The target is a domain of pyruvate kinase, a glycolytic enzyme, from Reinekea blandensis. The binder is an 86-residue minibinder.

Target sequence: MNAGNLRVTESVCKSAVNIAQDLSVDLIVVATEHGKSVKSVRKYFPRAQILALTRSTKTAQHLCLTKGVTTSHVEPFESSDSLYEKAKEKALQYGLAKSGDTIVVVAGALFESTNTVSVQIID

Starting binder sequence: DEFEIEFYFDFDSDFYTFDNVSGFEFSLSDDGTVRVRLVDDNGKTILEAVAPAGSEEIVSTDVGEFTLENNDDGIIRFRINVRKKR

The site includes a helical face of the target running from V8 to L23, a strand running from N115 to I121, and a helix bearing D81, Y84, E85 and K88. All structures and binding outcomes described here are computed, and none is measured. Each trial modifies the working design, the best so far, and is compared with it. The first working design is the starting binder, which has no reliably predicted pose on the target.

## Trial 1

S22R+F26E+L28V alters the binder's third strand, where no contacts can yet be assigned. The combination is disfavored by the calculation and is dropped. The variant also lacks a reliable pose, so there are no contacts to explain the difference.

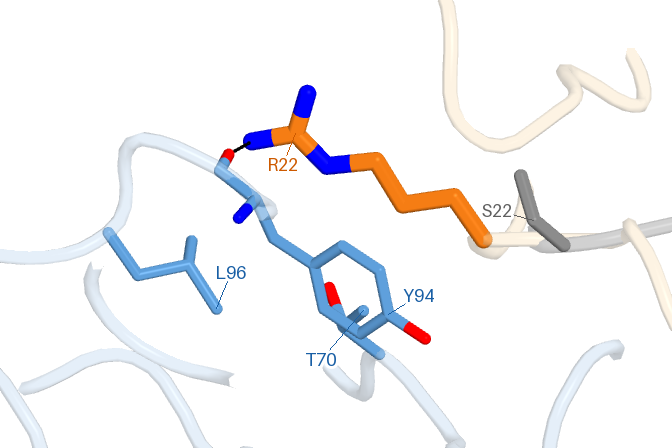
Binder S22R with target T70, Y94 and L96, the old binder laid onto the new pose; in close-ups the old side chain is gray, the new one orange and target residues blue. The close-ups each come from a single predicted structure, whose polar contacts are dashed; the discussion ignores those that don't recur across predictions.

## Trial 2

S27T+G43Y changes a third-strand serine and a loop glycine, neither with defined contacts. The pair is predicted to improve binding greatly and enters the working design. A defined pose emerges: binder T27 rests against target N115 and hydrogen-bonds to T116, while binder Y43 lies against target D81, Y84 and E85 and hydrogen-bonds to E85 and K88. Threonine's preference for strands and tyrosine's broad ring and hydroxyl may both help, but their effects cannot be separated.

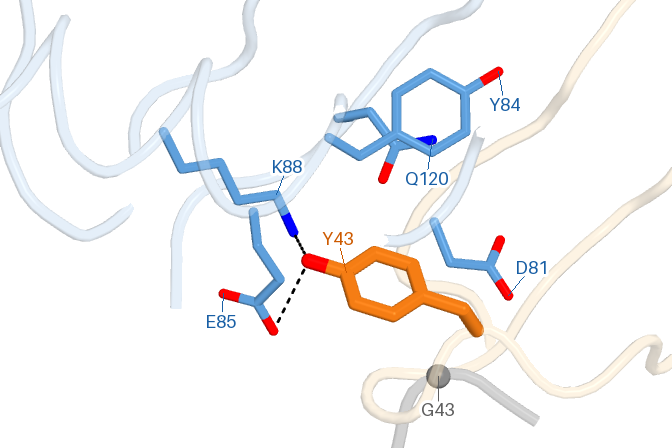
Binder G43Y with target D81, Y84, E85, K88 and Q120.

## Trial 3

E25K reverses the charge of a third-strand residue that hydrogen-bonds to target Y84 and lies against Y84 and T116. The variant is predicted to bind far worse and is set aside. It has no dependable pose. A carboxylate can accept a hydrogen bond from a tyrosine hydroxyl, whereas a charged lysine cannot, which probably contributes to the loss.

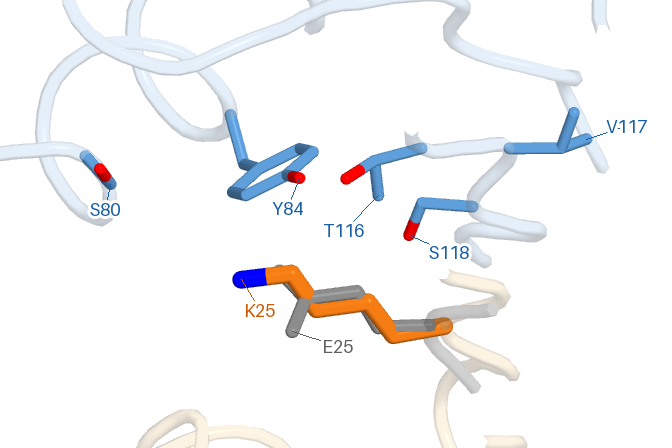
Binder E25K with target S80, Y84, T116, V117 and S118.

## Trial 4

In E2D+F26Q+L28K, binder E2 has no consistent target contact. Binder F26 lies against target V117 and pairs with its backbone, while binder L28 contacts target V8 and V12 and pairs with the backbone of N115. The set is computed to be highly unfavorable and is not kept. The pose becomes uncertain, plausibly because polar side chains now face valines, although no substitution is isolated.

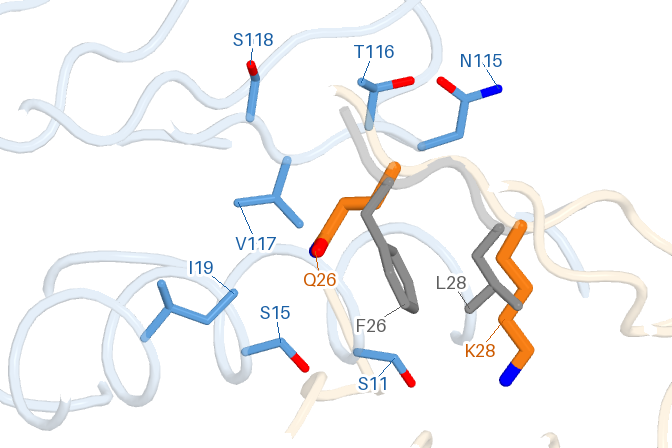
Binder F26Q and L28K with target S15, I19, N115 and V117, the variant laid onto the earlier design's pose.

## Trial 5

S22W+L28H+S29L spans the third strand. Binder S22 shares backbone hydrogen bonding with target I121, binder L28 sits against target V8 and V12, and binder S29 grazes V8. Together the substitutions are predicted to be strongly deleterious, and the working design stands. No clear pose remains. A polar imidazole may suit the valines poorly, but the added bulk at binder positions 22 and 29 could also matter.

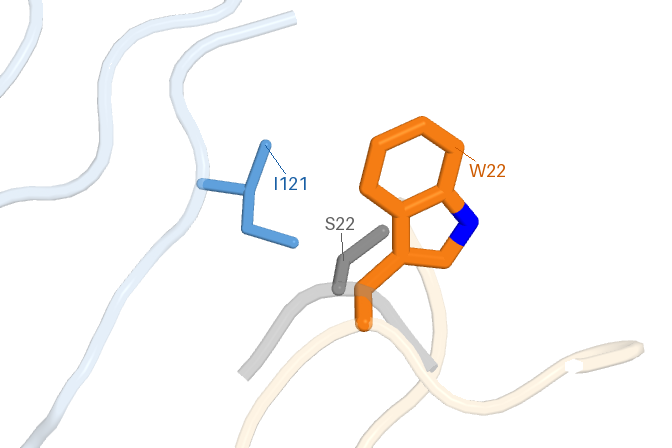
Binder S22W with target I121, the variant laid onto the earlier design's pose.

## Trial 6

F24N+F26L+L28H replaces alternating hydrophobic residues of the same strand. Binder F24 lies against target V119 and hydrogen-bonds through its backbone to V119 and S118; binder F26 covers target V117, and binder L28 meets target V8 and V12. The calculation strongly disfavors the variant, which is discarded. It cannot be placed reliably on the target. The likely cause is the combined loss of nonpolar surface along the paired strands.

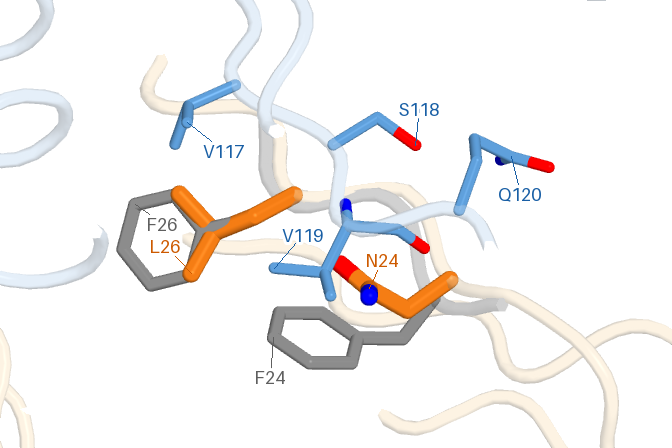
Binder F24N and F26L with target V117, S118, V119 and Q120, the variant laid onto the earlier design's pose.

## Trial 7

E2M replaces a first-strand glutamate that makes no persistent contact with the target. The substitution is predicted to be beneficial and is carried forward. Binder M2 only brushes target R7, too little to explain the gain.

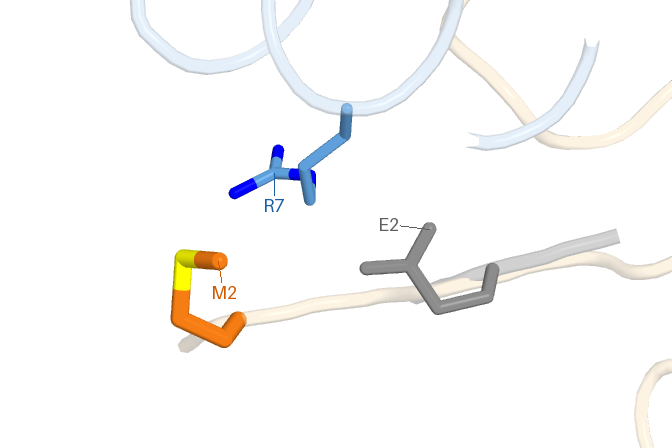
Binder E2M with target R7, the old binder laid onto the new pose.

## Trial 8

F9Q+F24N+L28H changes binder F9, a loop residue lying against target I19, along with binder F24 on target V119 and binder L28 on target V8 and V12. The variant is predicted to bind much worse and is not retained. Its pose is unresolved. Each substitution puts a polar group where a hydrophobic side chain meets an aliphatic one, so any of them could contribute.

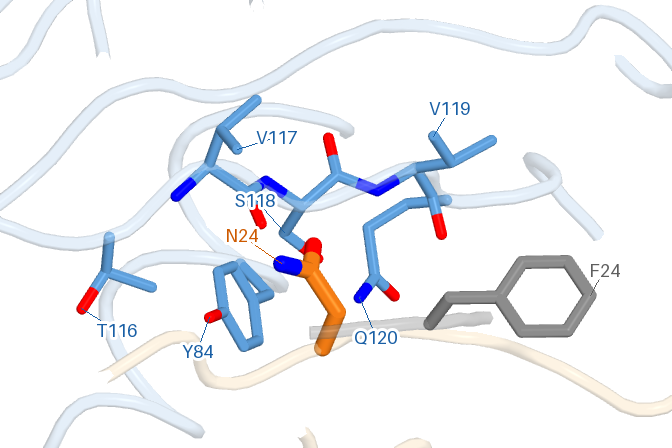
Binder F24N with target V117, S118, V119 and Q120, the variant laid onto the earlier design's pose.

## Trial 9

S22R+E56Y+T67S changes binder S22, paired with the backbone of target I121, and two strand residues without regular target contacts. The combination is favored by the calculation and becomes the working design. Binder R22 keeps the backbone pairing, and binder Y56 and S67 make no lasting contact. The pose shifts, bringing binder F3 onto target V119 and I121. Binder Y43 gains a hydrogen bond to target D123 but loses its packing against Y84 and its bond to K88. The added hydrophobic packing may underlie the gain, which cannot be assigned to any one substitution.

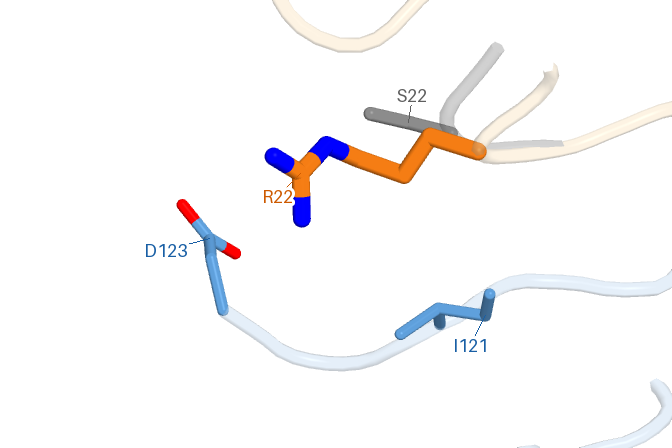
Binder S22R with target I121 and D123.

## Trial 10

D1T+F26Y alters binder D1, in marginal contact with target I121, and binder F26, which lies against target V117. The pair is predicted to impair binding severely and is dropped. Binder T1 stays marginal, while binder Y26 keeps V117 and adds packing and a hydrogen bond with target S15. However, binder I58 loses its contact with S15, and binder K84 its hydrogen bond to target T102. The new hydroxyl may disturb neighboring packing by more than its hydrogen bond repays.

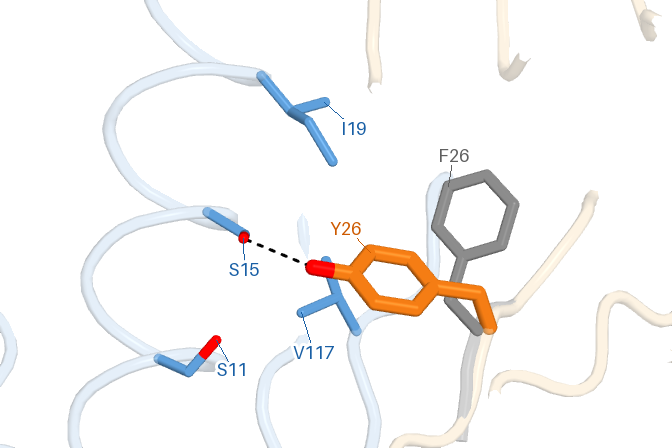
Binder F26Y with target S11, S15, I19 and V117.

## Trial 11

D30Q lengthens and neutralizes a loop residue that skims target G4, N5 and V8. The substitution is computed to be unfavorable and is not adopted. Binder Q30 rests on target G4 and hydrogen-bonds to N5, but the pose moves. Binder Y43 trades its bond to target D123 for contacts with D81, Y84 and K88, and binder F3 leaves target V119 and I121. That lost hydrophobic packing may outweigh the gains.

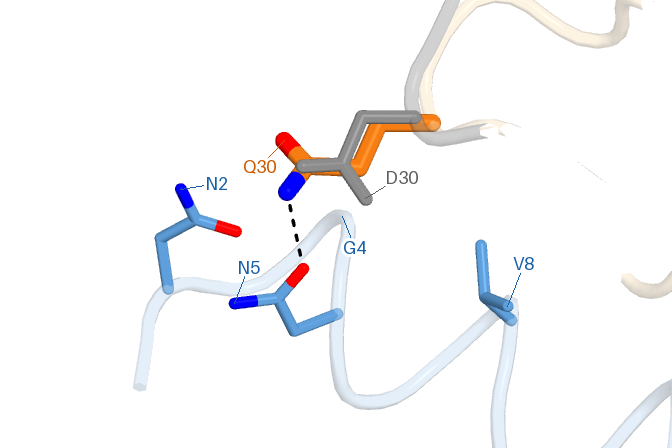
Binder D30Q with target N2, G4, N5 and V8.

## Trial 12

F26Y alone adds a hydroxyl to the binder ring lying against target V117. It is predicted to be highly deleterious, so phenylalanine stays. Binder Y26 preserves the packing and backbone pairing with V117, without the bond to target S15 seen in trial 10. Again binder I58 parts from target S15 and binder K84 from target T102. The substitution thus suffices for a large predicted loss, suggesting little room here for an extra polar group.

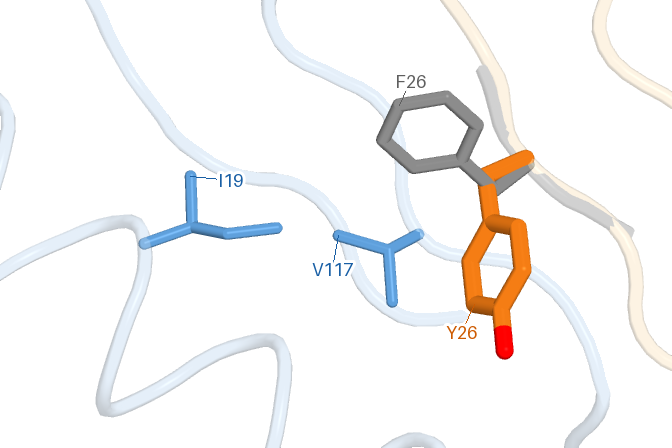
Binder F26Y with target I19 and V117.

## Trial 13

F26M+D30H+G64H changes binder F26 on target V117, binder D30 at the fringe of target G4, N5 and V8, and binder G64, a loop residue hydrogen-bonded to the backbone of target D22. The set is strongly disfavored by the calculation and is left behind. No trustworthy pose results. Methionine lacks the flat ring, and histidine may not tolerate a loop conformation open to glycine; either could be responsible, as could the change at position 30.

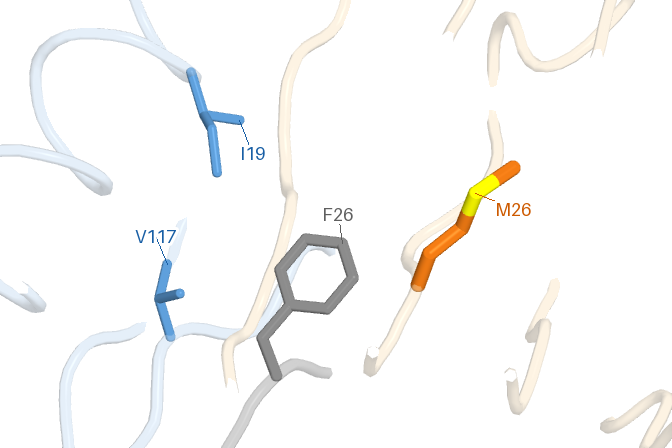
Binder F26M with target I19 and V117, the variant laid onto the earlier design's pose.

## Trial 14

F3W+F24Y+T27S makes conservative changes to binder F3, which contacts target V119 and I121, binder F24, also on V119, and binder T27, which meets target N115 and T116. The variant is predicted to bind far worse and is discarded. Its placement is uncertain. Larger rings may crowd target V119, and serine gives up threonine's methyl group, but these effects are not separated.

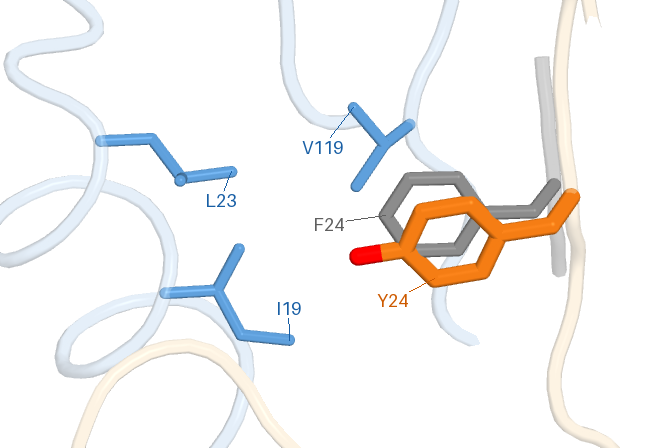
Binder F24Y with target I19, L23 and V119.

## Trial 15

In E25L+I58M, binder E25 hydrogen-bonds to target Y84 and lies along T116 and S118, while binder I58, in the sixth strand, rests on target S15 and I19. The pair is computed to be very unfavorable, leaving the working design unchanged. The pose is no longer defined. Leucine, like lysine in trial 3, cannot accept the hydrogen bond from Y84, though the more flexible methionine may also contribute.

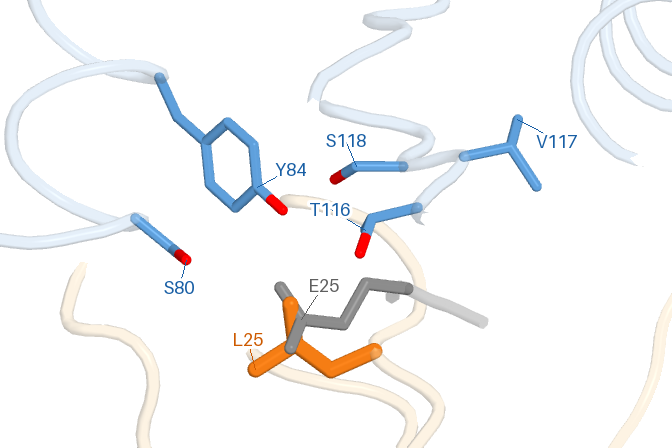
Binder E25L with target S80, Y84, T116, V117 and S118, the variant laid onto the earlier design's pose.

## Trial 16

F26W+L28R+I58Y enlarges binder F26, L28 and I58, which lie against target V117, V12 and the S15 and I19 pair, respectively. The substitutions are predicted to impair binding greatly and are not kept. The calculation settles on no convincing pose. Extra bulk and a new charge probably overfill this largely nonpolar surface.

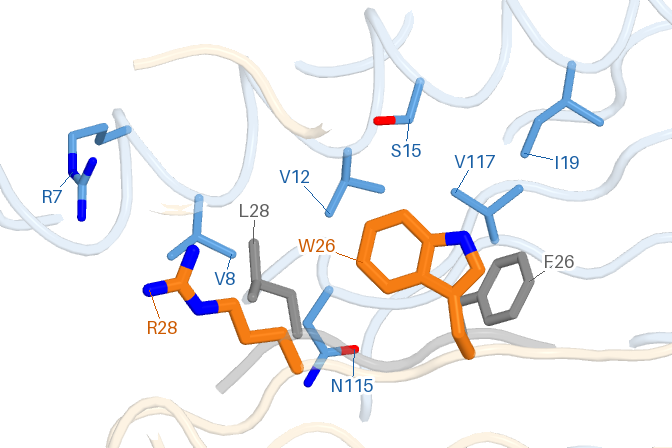
Binder F26W and L28R with target V8, V12, S15, I19 and V117.

## Trial 17

F66S removes a seventh-strand ring that lies against target I19 and L23. The variant is predicted to bind worse and is set aside. Binder S66 makes only glancing contact with target D22, and binder I58 loses target S15. Serine is probably too small and polar to cover this hydrophobic end of the helix.

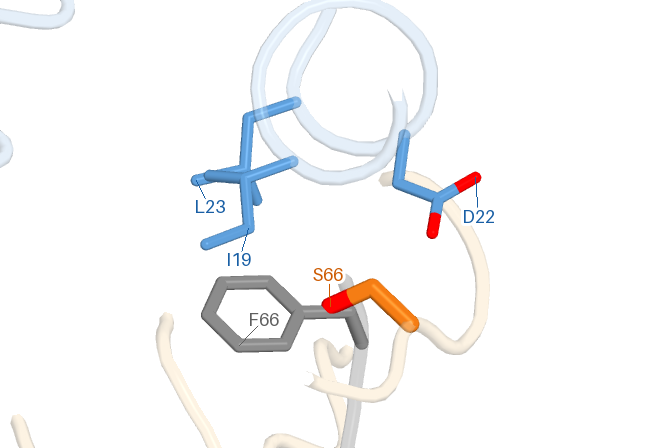
Binder F66S with target I19, D22 and L23.

## Trial 18

L28V+P52D+E69L shortens binder L28, which contacts target V12 and pairs with the backbone of N115, and changes two residues with no stable target contact. The combination is predicted to improve binding and joins the working design. Binder V28 now lies against target V8, keeping the pairing with N115 and adding hydrogen bonding to it from the backbone; binder D52 and L69 make no lasting contact. Binder Y43 exchanges target D123 for D81, Y84 and K88. Valine is nonpolar and well suited to strands, which may help, but it is not tested alone. Its appearance in trial 1 comes with other substitutions and no defined pose.

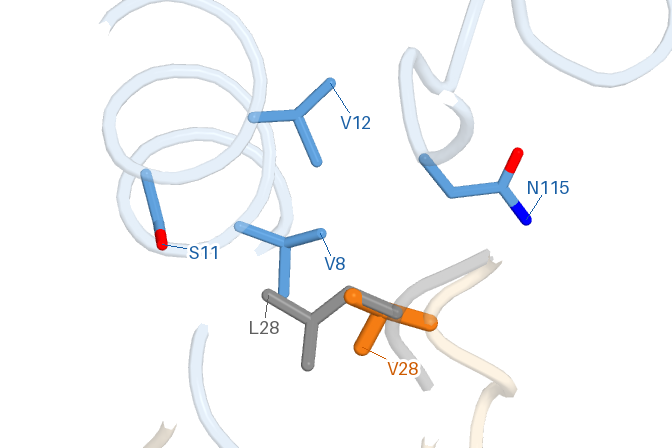
Binder L28V with target V8, S11, V12 and N115.

## Trial 19

F26I+R79T replaces binder F26, on target V117, and binder R79, an eighth-strand residue without persistent target contact. The pair is predicted to be strongly deleterious and is dropped. Binder I26 retains the contacts with V117, and binder T79 makes no steady contact. Binder E25 shifts its packing from target T116 to Y84, while binder Y43 loses its packing on Y84 and its hydrogen bond to E85. Isoleucine may fill the ring's space poorly, although R79T cannot be excluded as a cause.

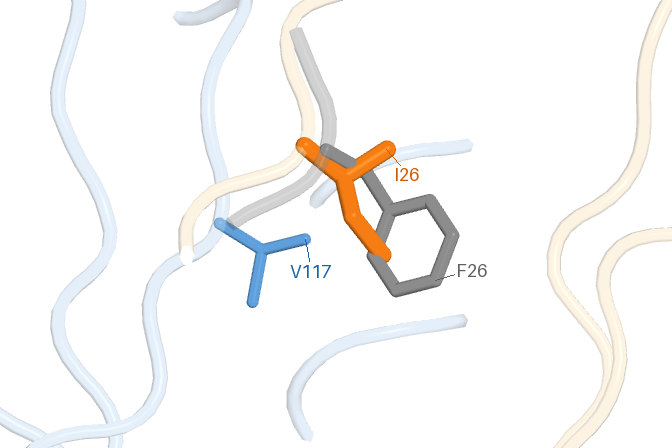
Binder F26I with target V117.

## Final design and preferences of the site

The best design overall comes from trial 18 and carries E2M+S22R+S27T+L28V+G43Y+P52D+E56Y+T67S+E69L. It is predicted to bind far better than the starting binder, with a confidently modelled interface.

Final binder sequence: DMFEIEFYFDFDSDFYTFDNVRGFEFTVSDDGTVRVRLVDDNYKTILEAVADAGSYEIVSTDVGEFSLLNNDDGIIRFRINVRKKR

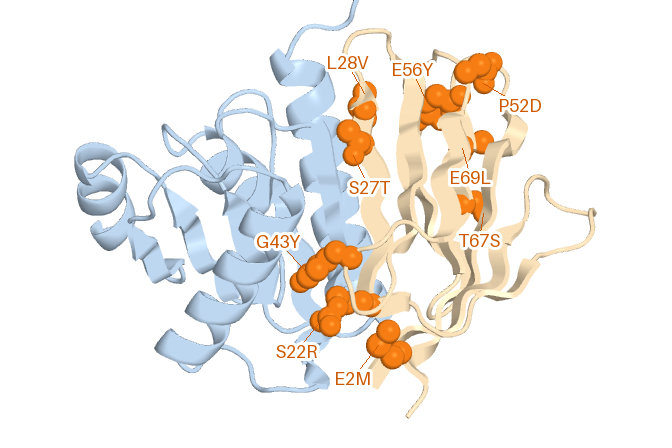
The final complex, with the target pale blue, the binder pale orange and side chains that differ from the start as orange spheres.

The predictions favor a binder strand that pairs with the target's, with binder R22, F24, F26 and V28 hydrogen-bonded to the backbones of target I121, V119, V117 and N115. Nonpolar side chains line this pairing: phenylalanine at binder positions 3, 24 and 26 against target I121, V119 and V117, and a compact aliphatic residue at 28 against target V8. Binder I58 and F66 extend the hydrophobic cover over target S15, I19 and L23.

The polar contacts favor an acceptor such as glutamate at binder position 25 for target Y84, threonine at 27 for target T116, and tyrosine at 43 for target E85 and K88. In the final model, binder R37 also forms a salt bridge with target D81, binder S60 and G64 hydrogen-bond to target D22, and binder K84 to target G100 and T102. Of these supporting residues only G64 is varied, and never alone.

The clearest substitutions to avoid, each computed to be unfavorable on its own, are E25K, F26Y, F66S and D30Q. Every combination that replaces binder F24 or F26, or puts a polar or charged residue at 28, is also disfavored, although individual blame is less certain there. The predictions favor preserving close nonpolar packing over adding a hydrogen bond at its expense.